# Substitutions in a nanobody against dihydroorotate dehydrogenase

The target, dihydroorotate dehydrogenase from Rhodobacterales (possibly one domain of it): MIIYKILRADEWAYLRDNGKSKGAPIDIEDGYIHFSTAETIVETANKYFKNEDDLMLLAFNDADFGKNLIYEKSRGNQLFPHLYEELNLDDALWIKPLPSKGNSHVFPKDLQ

The starting nanobody: QLQLVESGGGLVQPGGSLRLSCEASGFTVEGRFIYWYRQAPGKQRELVAFITKKGSTDYADSVKGRFTISRDNAKNTVYLQMNSLRPEDTAIYYCAKMININRVRVLYWGKGTPVTVSS

In silico complex, binder last:
């Protein structure tokens, strides 16, 4: 399954420059990296990234992480992918800007 | 056996262009994450550019708009087109791939190709 991470400009710059990251501040605070699925990513953007520009969207394959990726209940009693290891840049399938448009964001079509 | 062989470096005047090549053997560059790094004298190695498994590209801020990474699957080669070169681009340029040794991720890189930008 393809899973997604939204990064703010400074979070992306850190991952890009260092090749690895402990994640966004909330990921560090919680002790695991938060991902979204195709079904949850739009709600995540609307809830936590509203009116933010200069976002990057990264795609990963959940199979590449093995036992360190765990689907756990979070908001709305839904299962969300949580990664209990550092995020490695070289695991990214693709990386695309996530532009804002009005009060929302423009996602790539055919998210899977 | 995995190998990455860089070529195309040389001496060029400021504002000039070079195209670096990274020819791979022991694996295919198609569907692989490949980096370009550089190391200037007395400095640490720094990221220049990369191409992801699905072909997305990105760049260090210092080279955006001037450098372009690309992949030619038929030649099993990754390129770095360098335009509008500046003296601060003077470095040894390396292509690199992450590999696992005893469950530790490390960069594998070749001997590099030197680039000198000087008037």
């Amino acid at each position: 399954m393809i899973i997604y991470k939204i990064l703010r400009a400074d979070e992306w710059a850190y991952l890009r420059d260092n090749g690895k990251s402990k994640g966004a501040p909330i990921d560090i605070e919680d002790g695991y990296i938060h991902f979204s699925t195709a079904e949850t990513i739009v709600e995540t953007a609307n809830k936590y990234f509203k009116n933010e520009d200069d976002l990057m969207l990264l795609a990963f394959n959940d199979a590449d992480f093995g036992k360190n990726l765990i689907y756990e209940k979070s908001r709305g009693n839904q299962l969300f992918p949580h990664l209990y290891e550092e995020l490695n840049l070289d695991d990214a399938l693709w990386i695309k800007p996530l532009p804002s448009k009005g009060n929302s964001h423009v996602f790539p079509k055919d998210l899977q | 056996q995995l190998q990455l062989v860089e070529s195309g470096g040389g001496l060029v005047q400021p504002g000039g262009s070079l195209r670096l090549s990274c020819e791979a053997s022991g694996f295919t560059v198609e569907g692989r994450f490949i980096y370009w790094y550089r190391q200037a004298p007395g400095k640490q190695r720094e990221l220049v550019a990369f191409i992801t498994k699905k072909g997305s590209t990105d760049y260090a801020d210092s080279v955006k708009g001037r450098f372009t990474i690309s992949r030619d699957n038929a030649k099993n080669t990754v390129y770095l087109q360098m335009n509008s070169l500046r003296p601060e681009d003077t470095a040894i340029y390396y292509c690199a791939k992450m590999i696992n040794i005893n469950r530790v991720r490390v960069l594998y890189w070749g001997k590099g190709t030197p680039v000198t930008v000087s008037s």

The site on the target combines helical residues (Trp12, Arg16, Asp64, Leu89, Asp90, Asp91), loop residues (Asn88, Ala92) and a hydrophobic strand (Leu93, Trp94, Ile95). Numbering runs sequentially along each chain, not by an antibody scheme. None of these nanobodies has been made or tested, so all structures and outcomes are computed.

Each candidate carries one substitution in the current lead, which at first is the starting nanobody.

## Glycine in place of Arg103

Problem: Arg103, in the nanobody's CDR3, has no lasting contact with the target. Does glycine here improve, impair or maintain binding?

Solution: It likely impairs binding severely. The candidate cannot be placed reliably on the target. Contacts do not explain this, though glycine's flexibility may unsettle the loop.

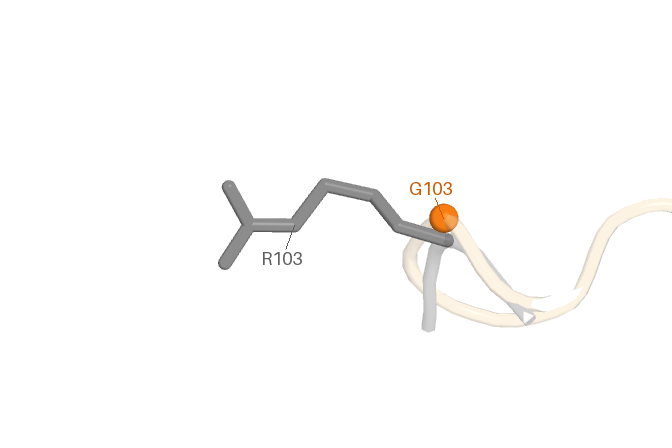
Glycine in place of Arg103, old residue gray and new orange, with no target residue (blue in close-ups) near enough to draw. Dashes in these pictures mark polar contacts in a single prediction; some don't hold up in repeat predictions, and the text doesn't count them.

## Aspartate in place of Phe50

Problem: Phe50 in CDR2 rests against the target's Trp12, Leu89 and Ile95. Is aspartate an improvement over the current lead?

Solution: No, it is predicted to be a large step backward. No dependable binding arrangement emerges, probably because a small, charged group suits this hydrophobic patch poorly.

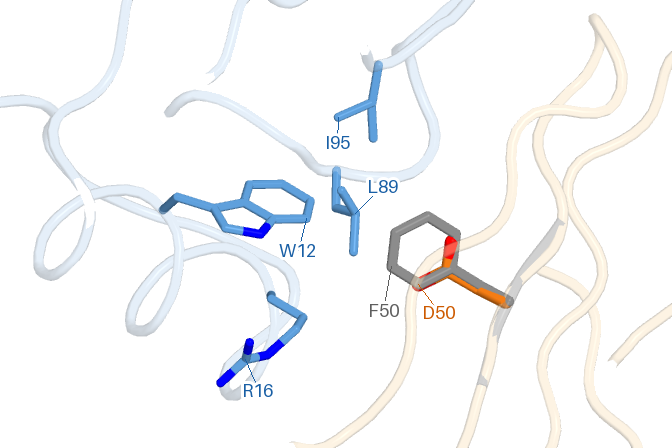
Aspartate in place of Phe50, overlaid on the lead's pose, with target Trp12, Arg16, Leu89 and Ile95.

## Lysine in place of Arg105

Problem: Arg105 in CDR3 touches the target's Asn88 and forms salt bridges with its Asp90 and Asp91. Is lysine an upgrade?

Solution: No, it is a steep predicted downgrade. Lysine keeps those contacts, although the nanobody's Ser56 stops packing against target Ile95. Charge alone seems insufficient, and arginine's broad guanidinium group may engage two carboxylates better.

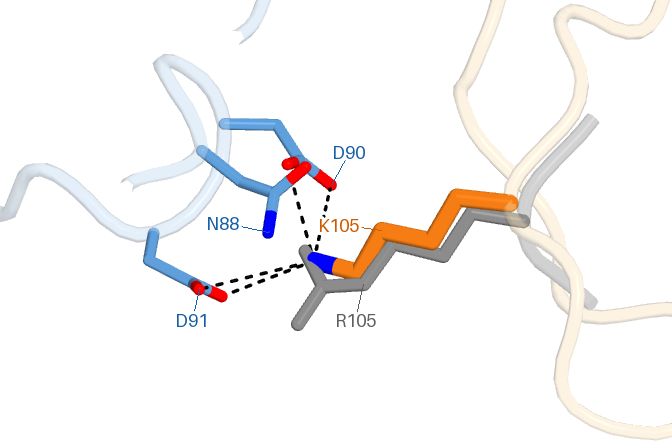
Lysine in place of Arg105, with target Asn88, Asp90 and Asp91.

## Aspartate in place of Gly55

Problem: Gly55 in CDR2 makes no consistent target contact. With aspartate here, would the nanobody hold on more firmly?

Solution: Yes, a firmer hold is predicted, and this candidate becomes the current lead. Asp55 only grazes target Leu93, which hardly explains the gain. Replacing glycine may steady the loop.

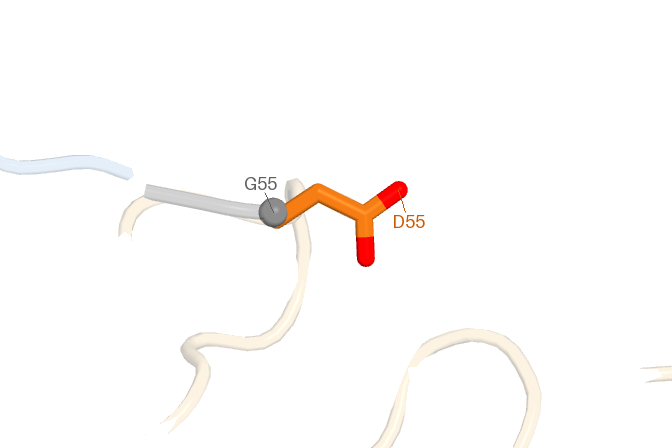
Aspartate in place of Gly55, with no target residue near enough to draw.

## Asparagine in place of Phe33

Problem: Phe33 in CDR1 lies against the target's Leu89 and Asp90. Is binding diminished with asparagine?

Solution: Yes, predicted binding is greatly diminished. Asn33 hydrogen-bonds to the side chain and backbone of target Asp90 but leaves Leu89. The nanobody also loses salt bridges to target Asp64 and Asp90, and its Thr52 parts from target Ile95. The new bonds apparently cannot replace the ring's packing.

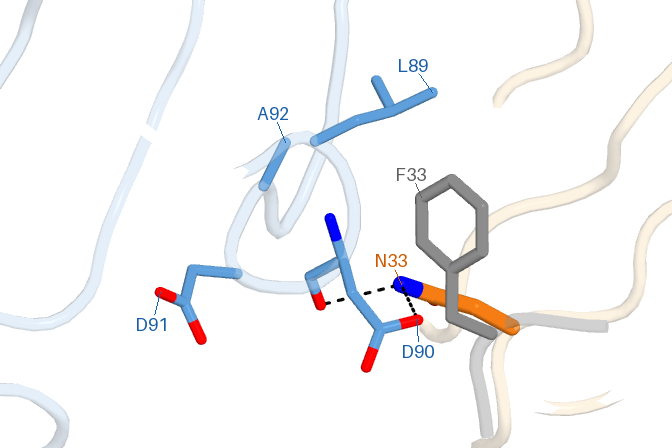
Asparagine in place of Phe33, with target Leu89, Asp90, Asp91 and Ala92.

## Phenylalanine in place of Ser56

Problem: Ser56 in CDR2 sits against the target's Trp94 and Ile95, hydrogen-bonding to the latter's backbone. Does phenylalanine improve, impair or maintain binding?

Solution: It likely impairs binding badly. Phe56 touches target Trp94 and Lys96 but gives up Ile95 and the hydrogen bond. The nanobody's Thr52 and Lys54 also lose some packing, suggesting that the ring crowds CDR2 away from the strand.

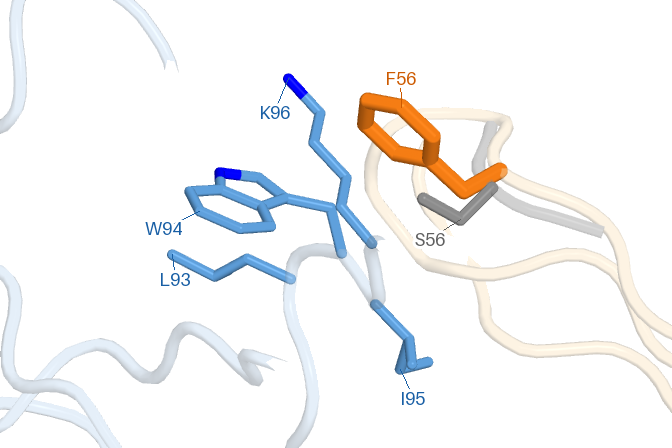
Phenylalanine in place of Ser56, with target Leu93, Trp94, Ile95 and Lys96.

## Tyrosine in place of Arg105

Problem: The nanobody's Arg105 pairs with target Asp90 and Asp91 while touching Asn88. Is tyrosine an improvement?

Solution: No, the prediction is a major step backward. The candidate's position on the target is uncertain, plausibly because a neutral ring cannot form either salt bridge.

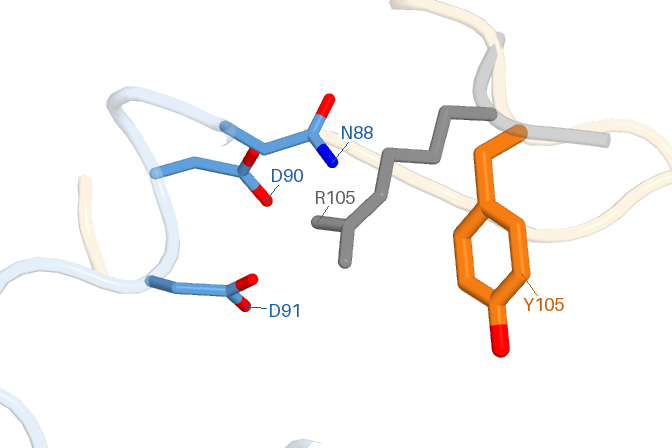
Tyrosine in place of Arg105, overlaid on the lead's pose, with target Asn88, Asp90 and Asp91.

## Leucine in place of Phe33

Problem: The ring of the nanobody's Phe33 meets target Leu89 and Asp90. Is leucine an upgrade?

Solution: No, it is a large computed downgrade, with no trustworthy model of the complex. Leucine is hydrophobic too, but its branched shape may fit less well than a flat ring.

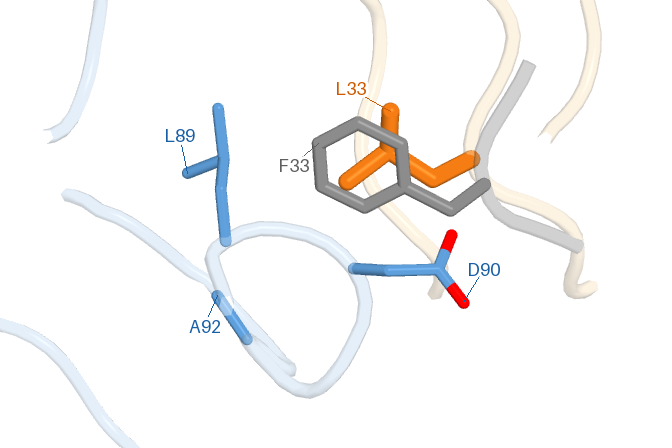
Leucine in place of Phe33, with target Leu89, Asp90 and Ala92.

## Alanine in place of Ser56

Problem: The nanobody's Ser56 contacts target Trp94 and Ile95 and bonds to the strand's backbone. Would alanine give a firmer hold?

Solution: No, the expected hold is far weaker, and no reliable placement is found. Alanine lacks only serine's hydroxyl, which points to the hydrogen bond as important.

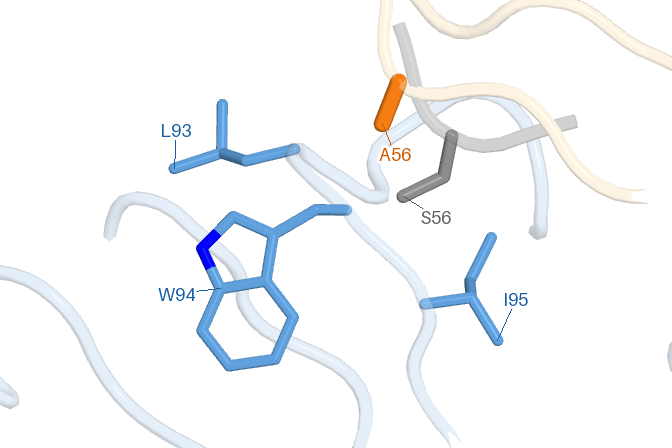
Alanine in place of Ser56, with target Leu93, Trp94 and Ile95.

## Leucine in place of Lys54

Problem: Lys54 in CDR2 leans on the target's Leu93 and Trp94, and its backbone hydrogen-bonds to that of Leu93. Is binding diminished with leucine?

Solution: No, predicted binding is enhanced, and Leu54 joins Asp55 in the current lead. It keeps both interactions with target Leu93 but leaves Trp94. Leucine may suit this nonpolar neighbor better. The nanobody's framework Lys64 also no longer sits near target Arg16, perhaps easing repulsion.

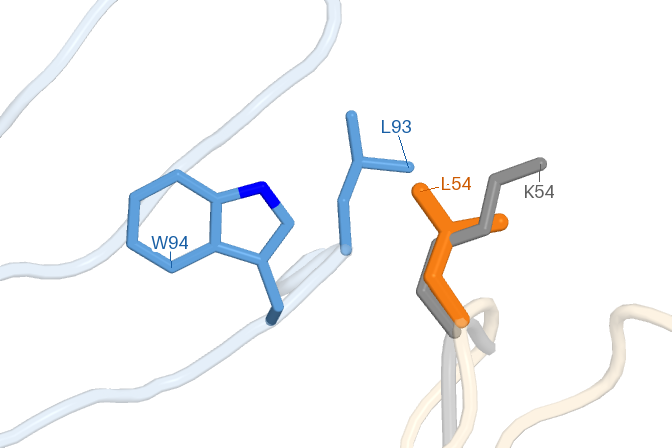
Leucine in place of Lys54, with target Leu93 and Trp94.

## Phenylalanine in place of Met98

Problem: Met98 in CDR3 presses against the target's Asp90. Does phenylalanine improve, impair or maintain binding?

Solution: It likely impairs binding. Phe98 touches the same residue, so the contacts offer no explanation. Flexible methionine may simply fit more easily.

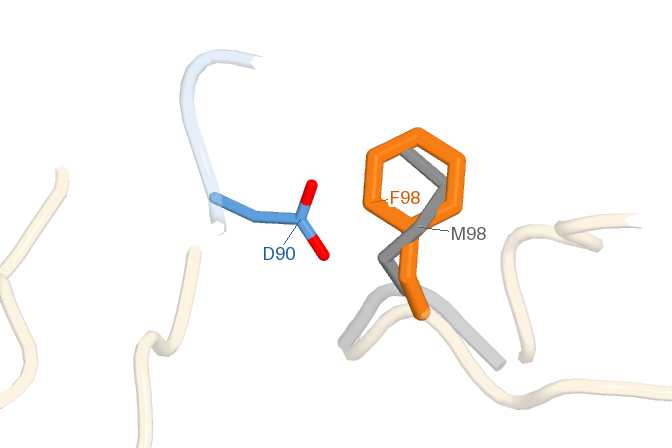
Phenylalanine in place of Met98, with target Asp90.

## Asparagine in place of Arg105

Problem: The nanobody's Arg105 reaches target Asn88, Asp90 and Asp91. Is asparagine an improvement?

Solution: No, it is modelled as a big step backward. Asn105 hydrogen-bonds to target Asn88, but both salt bridges vanish. One neutral bond is probably poor compensation.

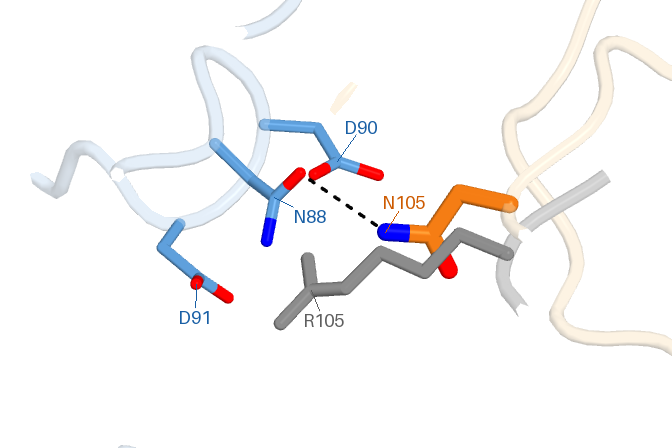
Asparagine in place of Arg105, with target Asn88, Asp90 and Asp91.

## Tyrosine in place of Phe33

Problem: The nanobody's Phe33 packs against target Leu89 and Asp90. Is tyrosine an upgrade?

Solution: No, it is a predicted downgrade. Tyr33 keeps that packing, adds target Ala92, and hydrogen-bonds to the backbones of Leu89 and Ala92. The nanobody's Leu47 and Arg105 gain packing against target Arg16 and Asp90 respectively, while its Lys53 leaves target Asp91. These contacts do not account for the loss, though burying the hydroxyl may cost more than its bonds return.

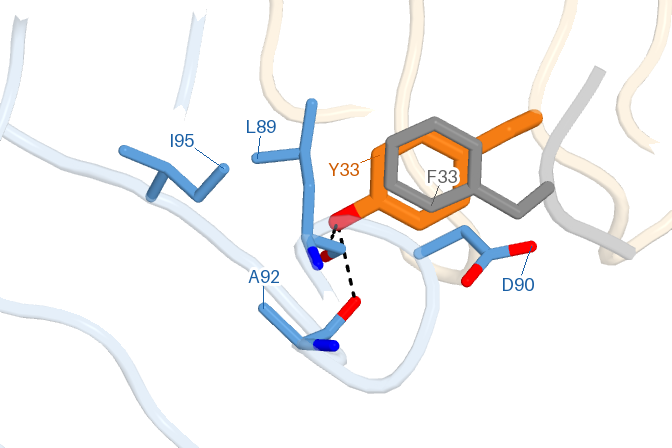
Tyrosine in place of Phe33, with target Leu89, Asp90, Ala92 and Ile95.

## Leucine in place of Phe33, alongside Leu54

Problem: In the current lead, which now carries Leu54, Phe33 still meets target Leu89 and Asp90. Would leucine at position 33 hold on more firmly?

Solution: No, it is expected to hold much less firmly. Leu33 touches both residues, but the nanobody's Arg105 loses its salt bridge to target Asp90. An aromatic ring may help keep that pair aligned.

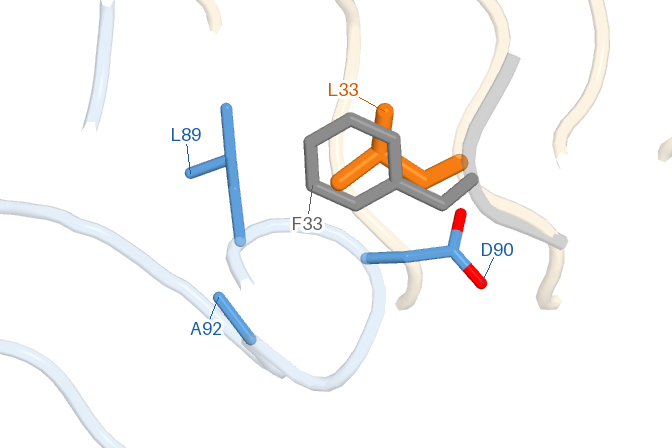
Leucine in place of Phe33, with target Leu89, Asp90 and Ala92.

## Isoleucine in place of Ser56

Problem: The nanobody's Ser56 lies along target Trp94 and Ile95, hydrogen-bonded to the latter. Is binding diminished with isoleucine?

Solution: Yes, computed binding is sharply diminished, and the complex cannot be modelled with confidence. Added bulk and the missing hydroxyl are plausible causes.

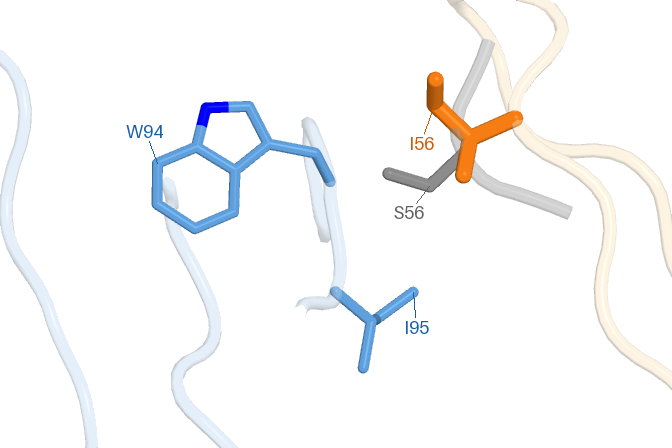
Isoleucine in place of Ser56, with target Trp94 and Ile95.

## Serine in place of Arg105

Problem: The nanobody's Arg105 rests on target Asn88 and bridges Asp90 and Asp91. Does serine improve, impair or maintain binding?

Solution: It likely impairs binding greatly. Ser105 keeps no stable target contact, presumably because it lacks arginine's reach and charged tip.

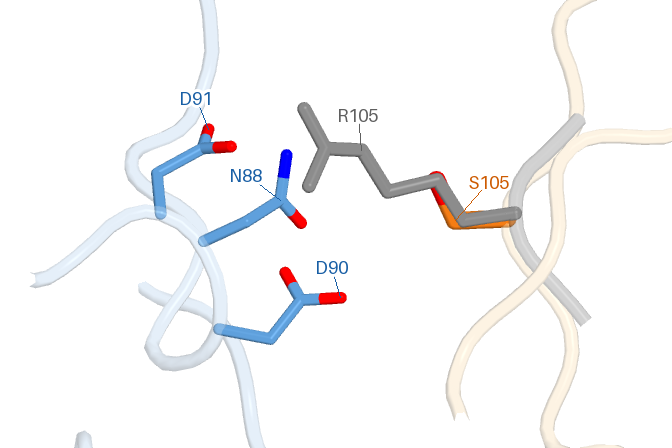
Serine in place of Arg105, with target Asn88, Asp90 and Asp91.

## What the predictions favor

The best candidate has aspartate in place of Gly55 and leucine in place of Lys54, and is predicted to bind far better than the starting nanobody, with a confidently modelled interface.

Its sequence: QLQLVESGGGLVQPGGSLRLSCEASGFTVEGRFIYWYRQAPGKQRELVAFITKLDSTDYADSVKGRFTISRDNAKNTVYLQMNSLRPEDTAIYYCAKMININRVRVLYWGKGTPVTVSS

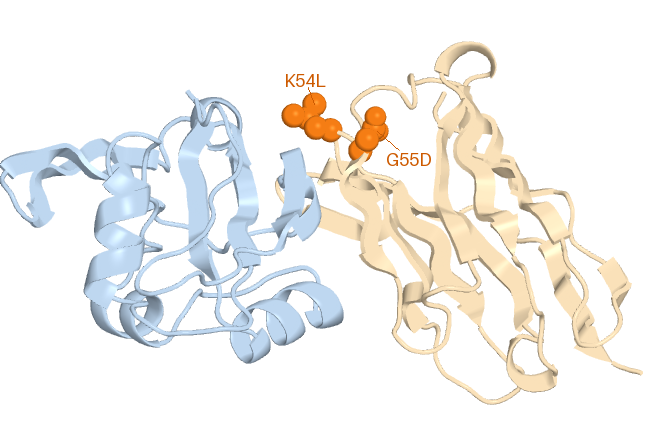
The final complex, target pale blue and nanobody pale orange, with the substituted Asp55 and Leu54 side chains as orange spheres.

Around the target's acidic Asp90 and Asp91, the predictions favor a nanobody with Arg105, Phe33 and Met98. Even lysine is a poor stand-in for the arginine. At position 33, tyrosine costs less than losing the ring, while at 98 methionine is preferred to phenylalanine.

Along the target's strand, they favor a CDR2 that combines nonpolar packing with hydrogen bonds to the backbone. The nanobody's Phe50 covers the hydrophobic patch, its Thr52, Leu54 and small Ser56 supply the bonds, and its Lys53 pairs with target Asp64.

They disfavor aspartate at nanobody position 50, nonpolar replacements at 56, and glycine at 55 or 103, even though these last two positions make little or no contact with the target.